Biochemist: The target is a probable nicotinate-nucleotide adenylyltransferase from unclassified Betaproteobacteria.

Target sequence: MRPLGVLGGTFDPVHNAHLELARTALAALDLERVLWIPTGAPRYREPPVAAAPHRVAMLELAIGGEPRYAIDERELAPGGSGYSYDMLASLRSELTGISLVLLMGADQYSKIETWHRWRELPRLCRIAVFARPGWPEPPASVTRVSMPPLAVSGTEIRACIARGDDVSAMLPPAVLDYIRTHHLYGHP

Starting minibinder: MAIRARRLRFRSKAARLRFLRRLRRRYERLARRRGLSPAEEAFLNRIRAKILFFSRFRYKPRPGGLGLVISVDEDGNPSVEDTETEEDVR

Computed backbone of the complex, before any changes:
């Protein structure tokens, strides 16, 4: 059976770099599916700017054209630890006999040593790191995947929206329409 | 390439899930009666994985409906694919 890709993130909002990463992963890693796992607010960090129901709605709008994508809301439930290790351990216990590939950008990987039980992650899954402009190449111990350079981030998008700048090239049109309709990120 | 394939269509997510659960029970009974070959064990595991996936996660089926493709390859090994993951769904 082909592996299941796991793409975690705040998705605040979901954007074109996330979509390109997932699209590239499906092909390059011969994945069965990509499971999109929106994160809740970590216990010791500031919550995402948009509330979880908005982030899930935007995610549905962005990924709804690809039947190999699914959403798992397990990290949004009350009482979740907020640790990727616990999420992956839970998923692995449910999906016996299925290989997991944790998908992440080189920017996320650069901070991997701050993740709870990061040295133990390879026991749960393979790690695939997608190249990002301006970030170091990951070590040979992880799977390295090339992707088209997209200089898009949630932080940049949120800042642009707050200033009134045009972000239409950074997001799917349906996601941008949602942001405007619900006045997210300081949109009037 | 499969040498035999049956394409099934379902009116609902629940109907497809019920079919997979019936198929799982058939192979579990077979396992108890005579045991399963390695290929049959792999097939049962694929059925179990699909049942879990379709019962746990939010997903959107392809336009044209919900389906399964059940096939047998040249070596007689069974397989099952859902229409969401089949490369050439028609």
């Amino acid at each position: 059976m082909r592996p299941l890709g796991v793409l975690g993130g705040t998705f605040d909002p979901v954007h074109n770099a996330h979509l390109e990463l997932a699209r590239t992963a499906l092909a390059a890693l011969d994945l069965e599916r990509v499971l999109w796992i929106p994160t809740g607010a970590p216990r010791y960090r500031e919550p995402p700017v948009a509330a979880a129901p908005h982030r899930v709605a935007m995610l549905e709008l962005a990924i709804g054209g690809e039947p190999r994508y699914a959403i798992d809301e397990r990290e949004l439930a009350p009482g979740g630890s907020g640790y990727s290790y616990d999420m992956l351990a839970s998923l692995r216990s449910e999906l016996t006999g299925i290989s997991l590939v944790l998908l992440m950008g080189a920017d996320q990987y650069s901070k991997i040593e701050t993740w709870h039980r990061w040295r133990e992650l390879p026991r749960l899954c393979r790690i695939a790191v997608f190249a990002r402009p301006g970030w170091p190449e990951p070590p040979a111990s992880v799977t390295r995947v090339s992707m088209p350079p997209l200089a898009v981030s949630g932080t940049e998008i949120r800042a642009c929206i707050a200033r009134g700048d045009d972000v239409s090239a950074m997001l799917p049109p349906a996601v941008l329409d949602y942001i405007r309709t619900h006045h997210l990120y300081g949109h009037p | 390439m499969a040498i035999r394939a049956r394409r099934l269509r379902f009116r609902s997510k629940a109907a497809r899930l019920r079919f997979l659960r019936r198929l799982r029970r058939r192979y579990e009974r077979l396992a108890r009666r005579r045991g399963l070959s390695p290929a049959e064990e792999a097939f049962l595991n694929r059925i179990r994985a699909k049942i879990l996936f379709f019962s746990r996660f939010r997903y959107k089926p392809r336009p044209g409906g919900l389906g399964l493709v059940i096939s047998v390859d040249e070596d007689g090994n069974p397989s099952v694919e859902d229409t969401e993951t089949e490369e050439d769904v028609r």

All structures and binding changes here are computed predictions, with no measurement to confirm them.

The first round is R62V. The binder's loop residue Arg62 lies against the target's Pro67, close to the like charge of its Arg68. What happens?

Structural biologist: The swap is predicted to be damaging, so the starting design remains the baseline. The variant cannot be placed reliably on the target. Perhaps valine lacks arginine's reach or suits the loop poorly.

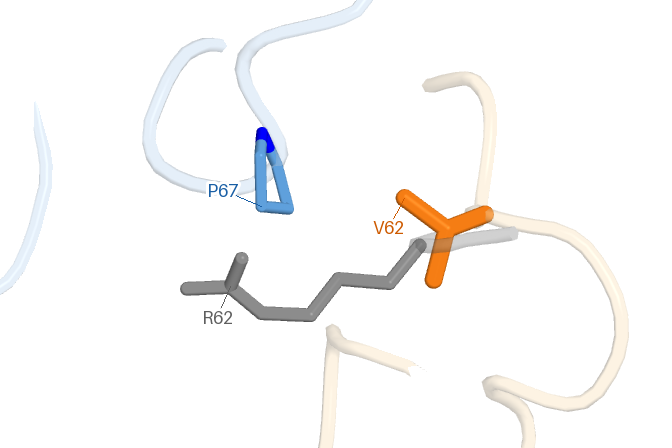
R62V is shown beside the target's Pro67, with the old side chain in gray, the new one in orange and the target in blue. Here and below, any dashes link polar atoms that lie close in one sampled model; only those that persist from model to model count as bonds in the text.

Biochemist: What about K50F, in the binder's second helix? Lys50 forms a salt bridge with the target's Glu32 but also sits near its Arg33.

Structural biologist: It is predicted to be tolerated, with no real change, and is not kept. Phe50 only grazes Arg33, and the binder's Thr85 loses contact with the target's Arg2 and Glu32. Removing an attraction and a repulsion together may roughly cancel out.

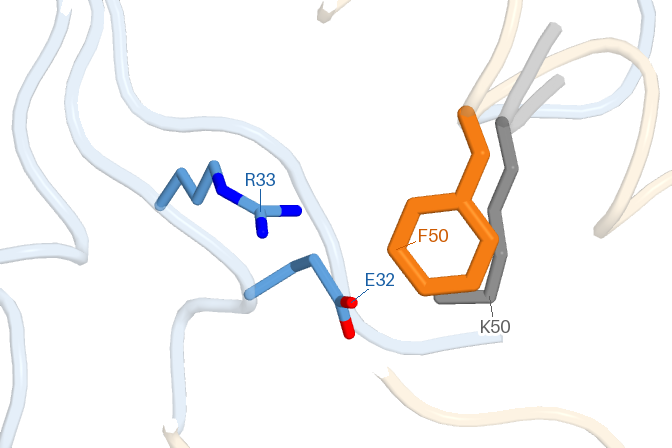
K50F is shown with the target's Glu32 and Arg33.

Biochemist: E84K reverses the charge of a binder loop residue that rests on the target's Pro67. How does it fare?

Structural biologist: It is predicted to be severely damaging, and the baseline stands. No dependable pose emerges, but a positive charge may be unwelcome near the target's Arg33.

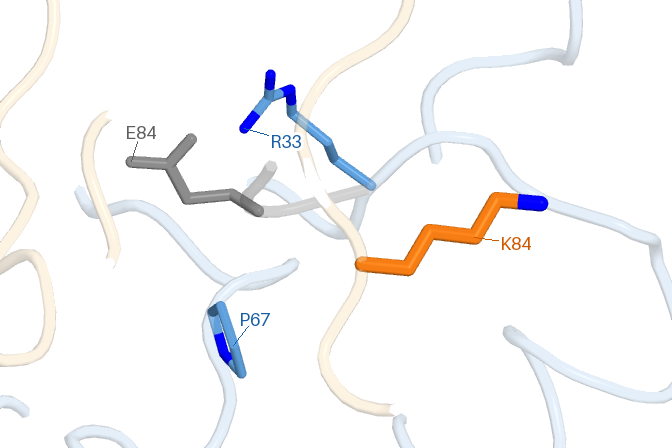
E84K is overlaid on the earlier design's pose, beside the target's Arg33 and Pro67.

Biochemist: In the binder's second helix, Leu52 leans on the target's Glu94 and Leu95. What does L52H do?

Structural biologist: Severe damage is predicted here too, so the swap is dropped. The pose is again too uncertain to read contacts from. A polar ring is probably a poor partner for Leu95 and the hydrocarbon stem of Glu94.

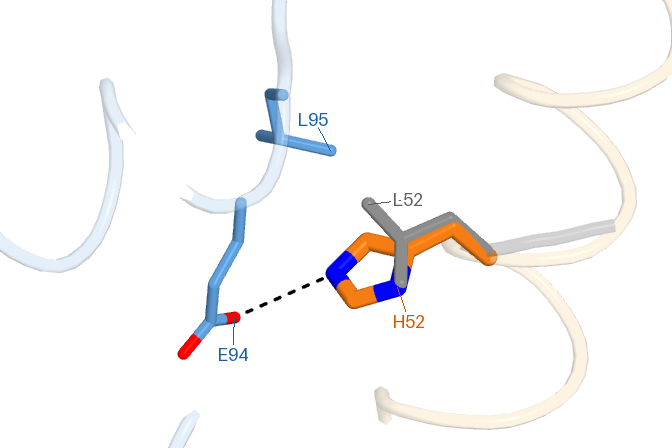
L52H is shown with the target's Glu94 and Leu95.

Biochemist: And K50F+L52V? That replaces both the lysine beside the target's Glu32 and Arg33 and the leucine against its Glu94 and Leu95.

Structural biologist: The pair is predicted to be advantageous and becomes the baseline. Val52 keeps both of leucine's partners, while Phe50 brushes Arg33. The binder's Thr85 gains the target's Arg68, and the binder's Arg62 leaves the target's Pro67 and Arg68. Since K50F alone is neutral, valine seems to make the difference, perhaps through a more compact fit, though it may need Phe50 alongside it.

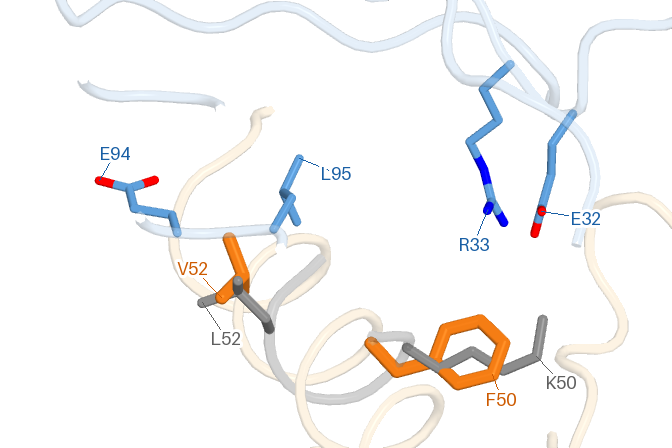
K50F+L52V is shown with the target's Glu32, Arg33, Glu94 and Leu95.

Biochemist: The binder's loop residue Thr85 now lies against the target's Arg33 and Arg68. What comes of T85E?

Structural biologist: That swap is predicted to be damaging and is left behind. Despite the nearby arginines, Glu85 makes no lasting target contact, and the binder's Phe57 loses the target's Leu91. Threonine's compact shape may matter more than another charge in this already acidic stretch.

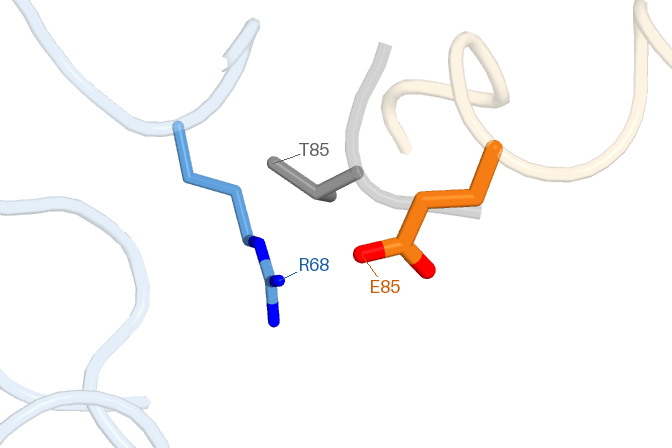
T85E is shown near the target's Arg68, with the old binder overlaid on the new pose.

Biochemist: L44F+G65A changes the binder's second helix and a loop, at positions with no stable target contact. What is the result?

Structural biologist: Together they are predicted to be tolerated, without benefit, so the baseline holds. Neither new residue engages the target, which probably explains it. The binder's Asn45 does pick up the target's Thr96, to no evident effect.

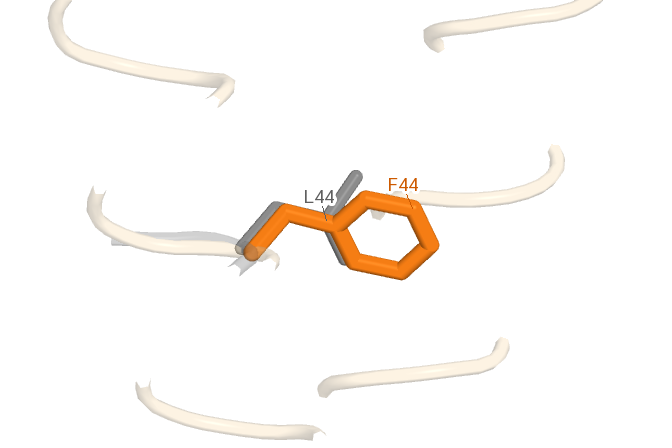
L44F is shown, with no target residue near enough to draw.

Biochemist: How about K60R? The binder's Lys60, in a loop, just skims the target's Gly64.

Structural biologist: The prediction is that it is tolerated but neutral, and lysine stays. Arg60 skims Gly64 in the same way, so both the charge and the marginal contact are preserved.

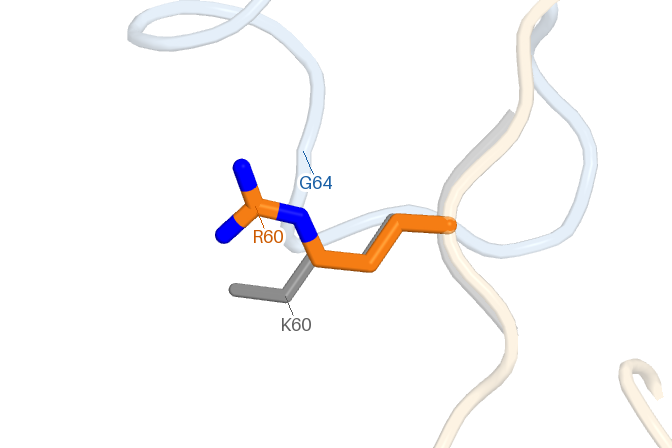
K60R is shown beside the target's Gly64.

Biochemist: E74L removes a charge from a binder loop position with no regular partner on the target. Does it matter?

Structural biologist: It is predicted to be tolerated, leaving the baseline as it is. Leu74 finds no partner either, so the interface probably never feels the change.

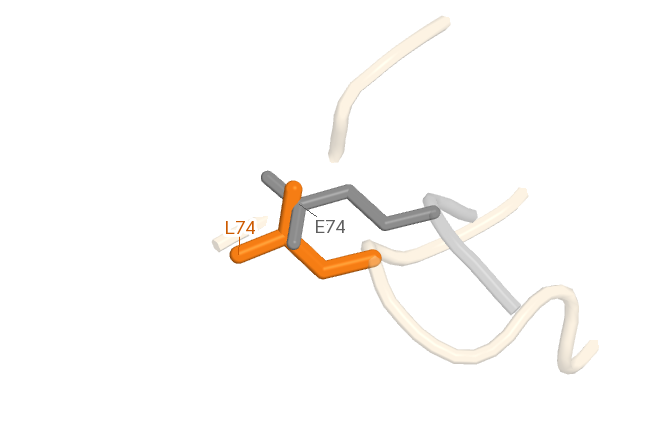
E74L is shown, with no target residue within drawing range.

Biochemist: A42R adds a long, charged side chain to the binder's second helix, where Ala42 has no sustained target contact. What follows?

Structural biologist: This round is predicted to be tolerated, about level with the baseline, and is not carried forward. Even with its extra reach, Arg42 settles on nothing in the target.

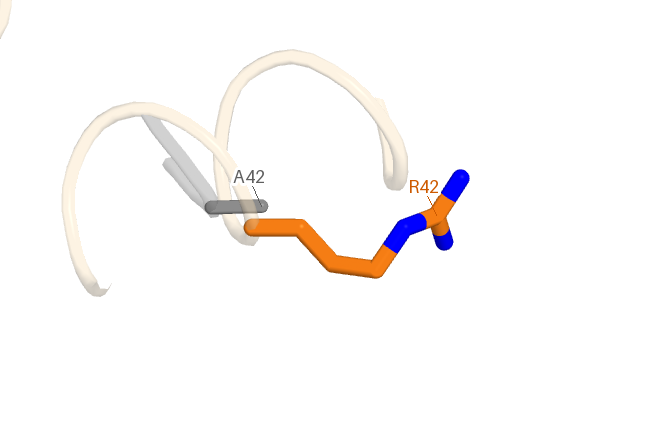
A42R is shown, with no target residue close enough to appear.

Biochemist: E84D shortens the binder's Glu84, which now only lightly touches the target's Pro67. How does that compare?

Structural biologist: It is predicted to be advantageous and joins the baseline. Asp84 makes glancing contact with the target's Arg33 and Pro67, while the binder's Arg62 and Thr85 both settle against Pro67. Taken with E84K, this suggests that negative charge suits the site and that a shorter side chain lets the surrounding loops sit closer.

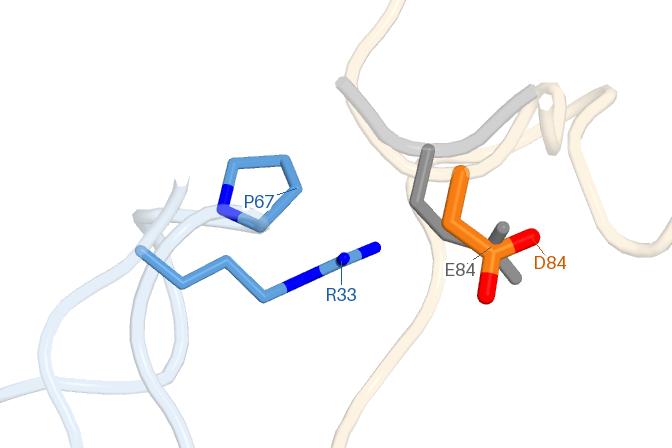
E84D is shown with the target's Arg33 and Pro67.

Biochemist: With the binder's Thr85 resting on the target's Pro67 and Arg68, what does T85F do?

Structural biologist: The swap is predicted to be damaging, so threonine stays. Phe85 keeps both partners and adds the target's Arg33, and the binder's Tyr59 gains the target's Ala70. The contacts don't explain the loss, although both swaps at this position fit a preference for something small and uncharged.

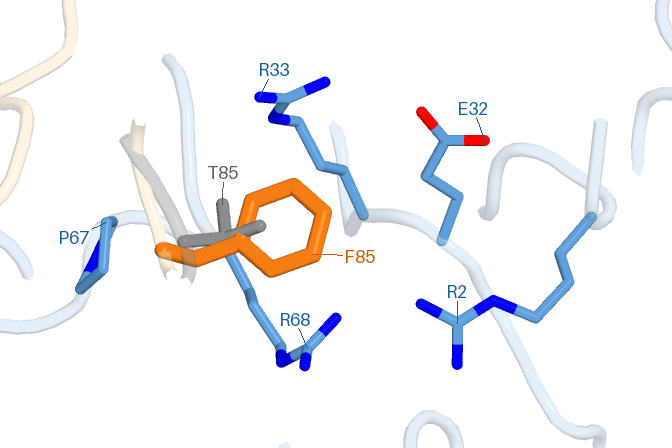
T85F is shown among the target's Arg2, Glu32, Arg33, Pro67 and Arg68.

Biochemist: Arg56, in the binder's second helix, has a salt bridge to the target's Glu94 but lies near its Arg74. What about R56Y?

Structural biologist: That is predicted to be severely damaging, and the baseline is unchanged. Tyr56 lies against the target's Asp72, but the salt bridge is gone. The attraction to this acidic patch probably outweighs any repulsion from Arg74.

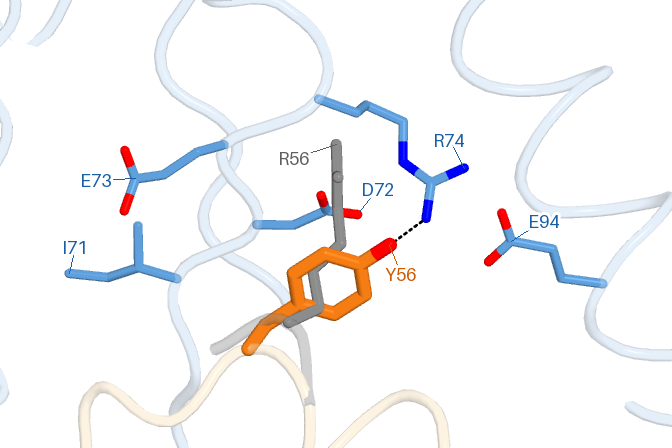
R56Y is shown with the target's Ile71, Asp72, Glu73, Arg74 and Glu94, with the old binder overlaid on the new pose.

Biochemist: In the same binder helix, Glu41 has no persistent contact with the target. How does E41L fare?

Structural biologist: It is predicted to be tolerated, with nothing gained, and is set aside. Leu41 also stays off the target, so its hydrophobic surface presumably adds nothing to the interface.

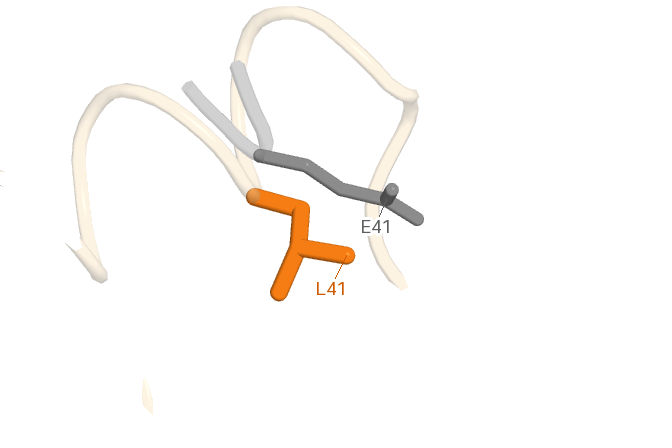
E41L is shown, with no target residue near enough to include.

Biochemist: The binder's loop residue Phe57 nestles against the target's Leu35, Asp72 and Leu91. What happens with F57N?

Structural biologist: The swap is predicted to be tolerated, roughly matching the baseline, and is not adopted. The binder shifts, bringing Asn57 onto the target's Ala70. The binder's Arg58 loses its backbone hydrogen bond to the target's Ile71, its Arg62 leaves the target's Pro67, and its Arg46 nears the like-charged Arg33 of the target. Meanwhile the binder's Phe53 gains the target's Pro67 and Arg68, which may compensate.

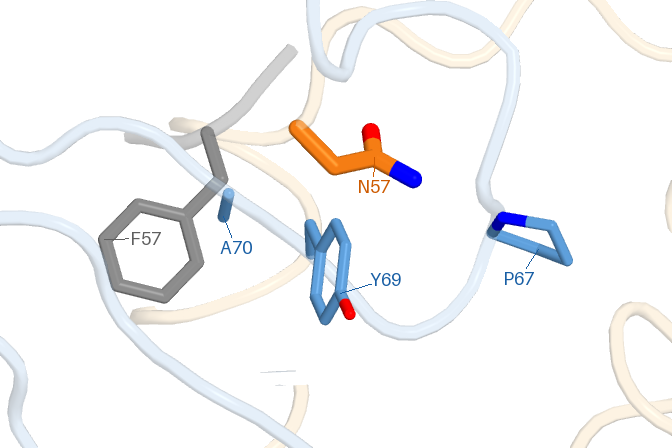
F57N is shown with the target's Pro67, Tyr69 and Ala70, with the old binder overlaid on the new pose.

Biochemist: And I3L? Ile3 sits in a loop near the binder's N-terminus, with no consistent target contact.

Structural biologist: It is predicted to be tolerated and makes no appreciable difference, so isoleucine stays. Leu3 doesn't engage the target either, and the two side chains are chemically much alike.

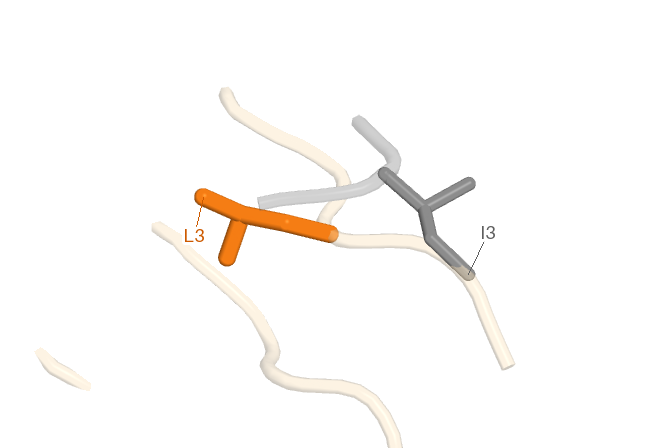
I3L is shown, with no target residue close enough to draw.

Biochemist: F57M puts a flexible side chain where the binder's Phe57 meets the target's Leu35, Asp72 and Leu91. What is the outcome?

Structural biologist: This one is predicted to be advantageous and enters the baseline. The pose moves, and Met57 only just reaches the target's Ala70. As with asparagine, the binder gives up the Arg58 backbone hydrogen bond and the Arg62 contact. However, its Asn45 now hydrogen-bonds to the backbone of the target's Thr96, and its Phe53 gains the target's Arg68 and Tyr69. Removing the ring is evidently not enough, so the benefit may come from the particular seating that methionine allows.

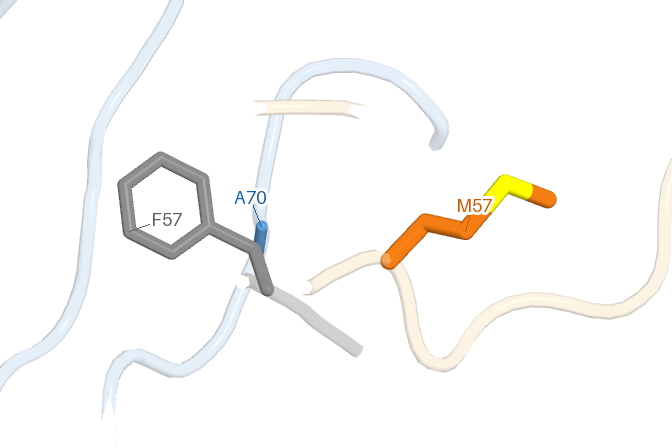
F57M is shown beside the target's Ala70, with the old binder overlaid on the new pose.

Biochemist: Which design comes out best overall?

Structural biologist: The one carrying K50F+L52V+F57M+E84D. It is predicted to be strongly advantageous over the start, and its interface is modelled with confidence.

Final sequence: MAIRARRLRFRSKAARLRFLRRLRRRYERLARRRGLSPAEEAFLNRIRAFIVFFSRMRYKPRPGGLGLVISVDEDGNPSVEDTDTEEDVR

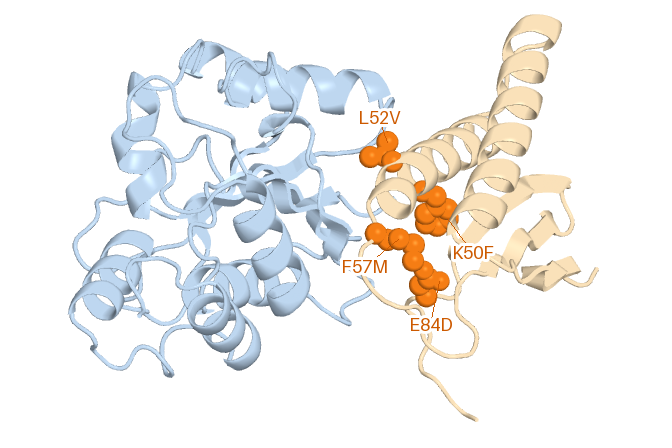
The whole final complex is shown with the target in pale blue, the binder in pale orange and the side chains that differ from the start as orange spheres.

Biochemist: So what does this target want from a binder?

Structural biologist: The predictions favor a hydrophobic face on the binder's second helix, bordered by salt bridges. On that face, Ala49 meets the target's Ile98, Val52 its Glu94 and Leu95, Phe53 its Arg33 and Arg68 through Ala70, and Phe54 its Arg33. The binder's Asn45 adds a hydrogen bond to the target's backbone.

Among the binder's charged residues, Arg56 pairs with the target's Asp72 and Glu94, Arg58 with its Glu60 and Glu73, Arg46 with its Glu32, and Asp82 with its Arg33. Of all these positions, only 52 and 56 are varied here, so the case for the others rests on the modelled structure.

The favored binder side chains are a compact hydrophobic one at 52, seen alongside Phe50, then arginine at 56, methionine at 57, a short acid at 84 and threonine at 85. The predictions argue against histidine at 52, tyrosine at 56, lysine at 84, glutamate or phenylalanine at 85 and, at least in the starting design, valine at 62. The swaps at positions that stay clear of the target bring no predicted gain.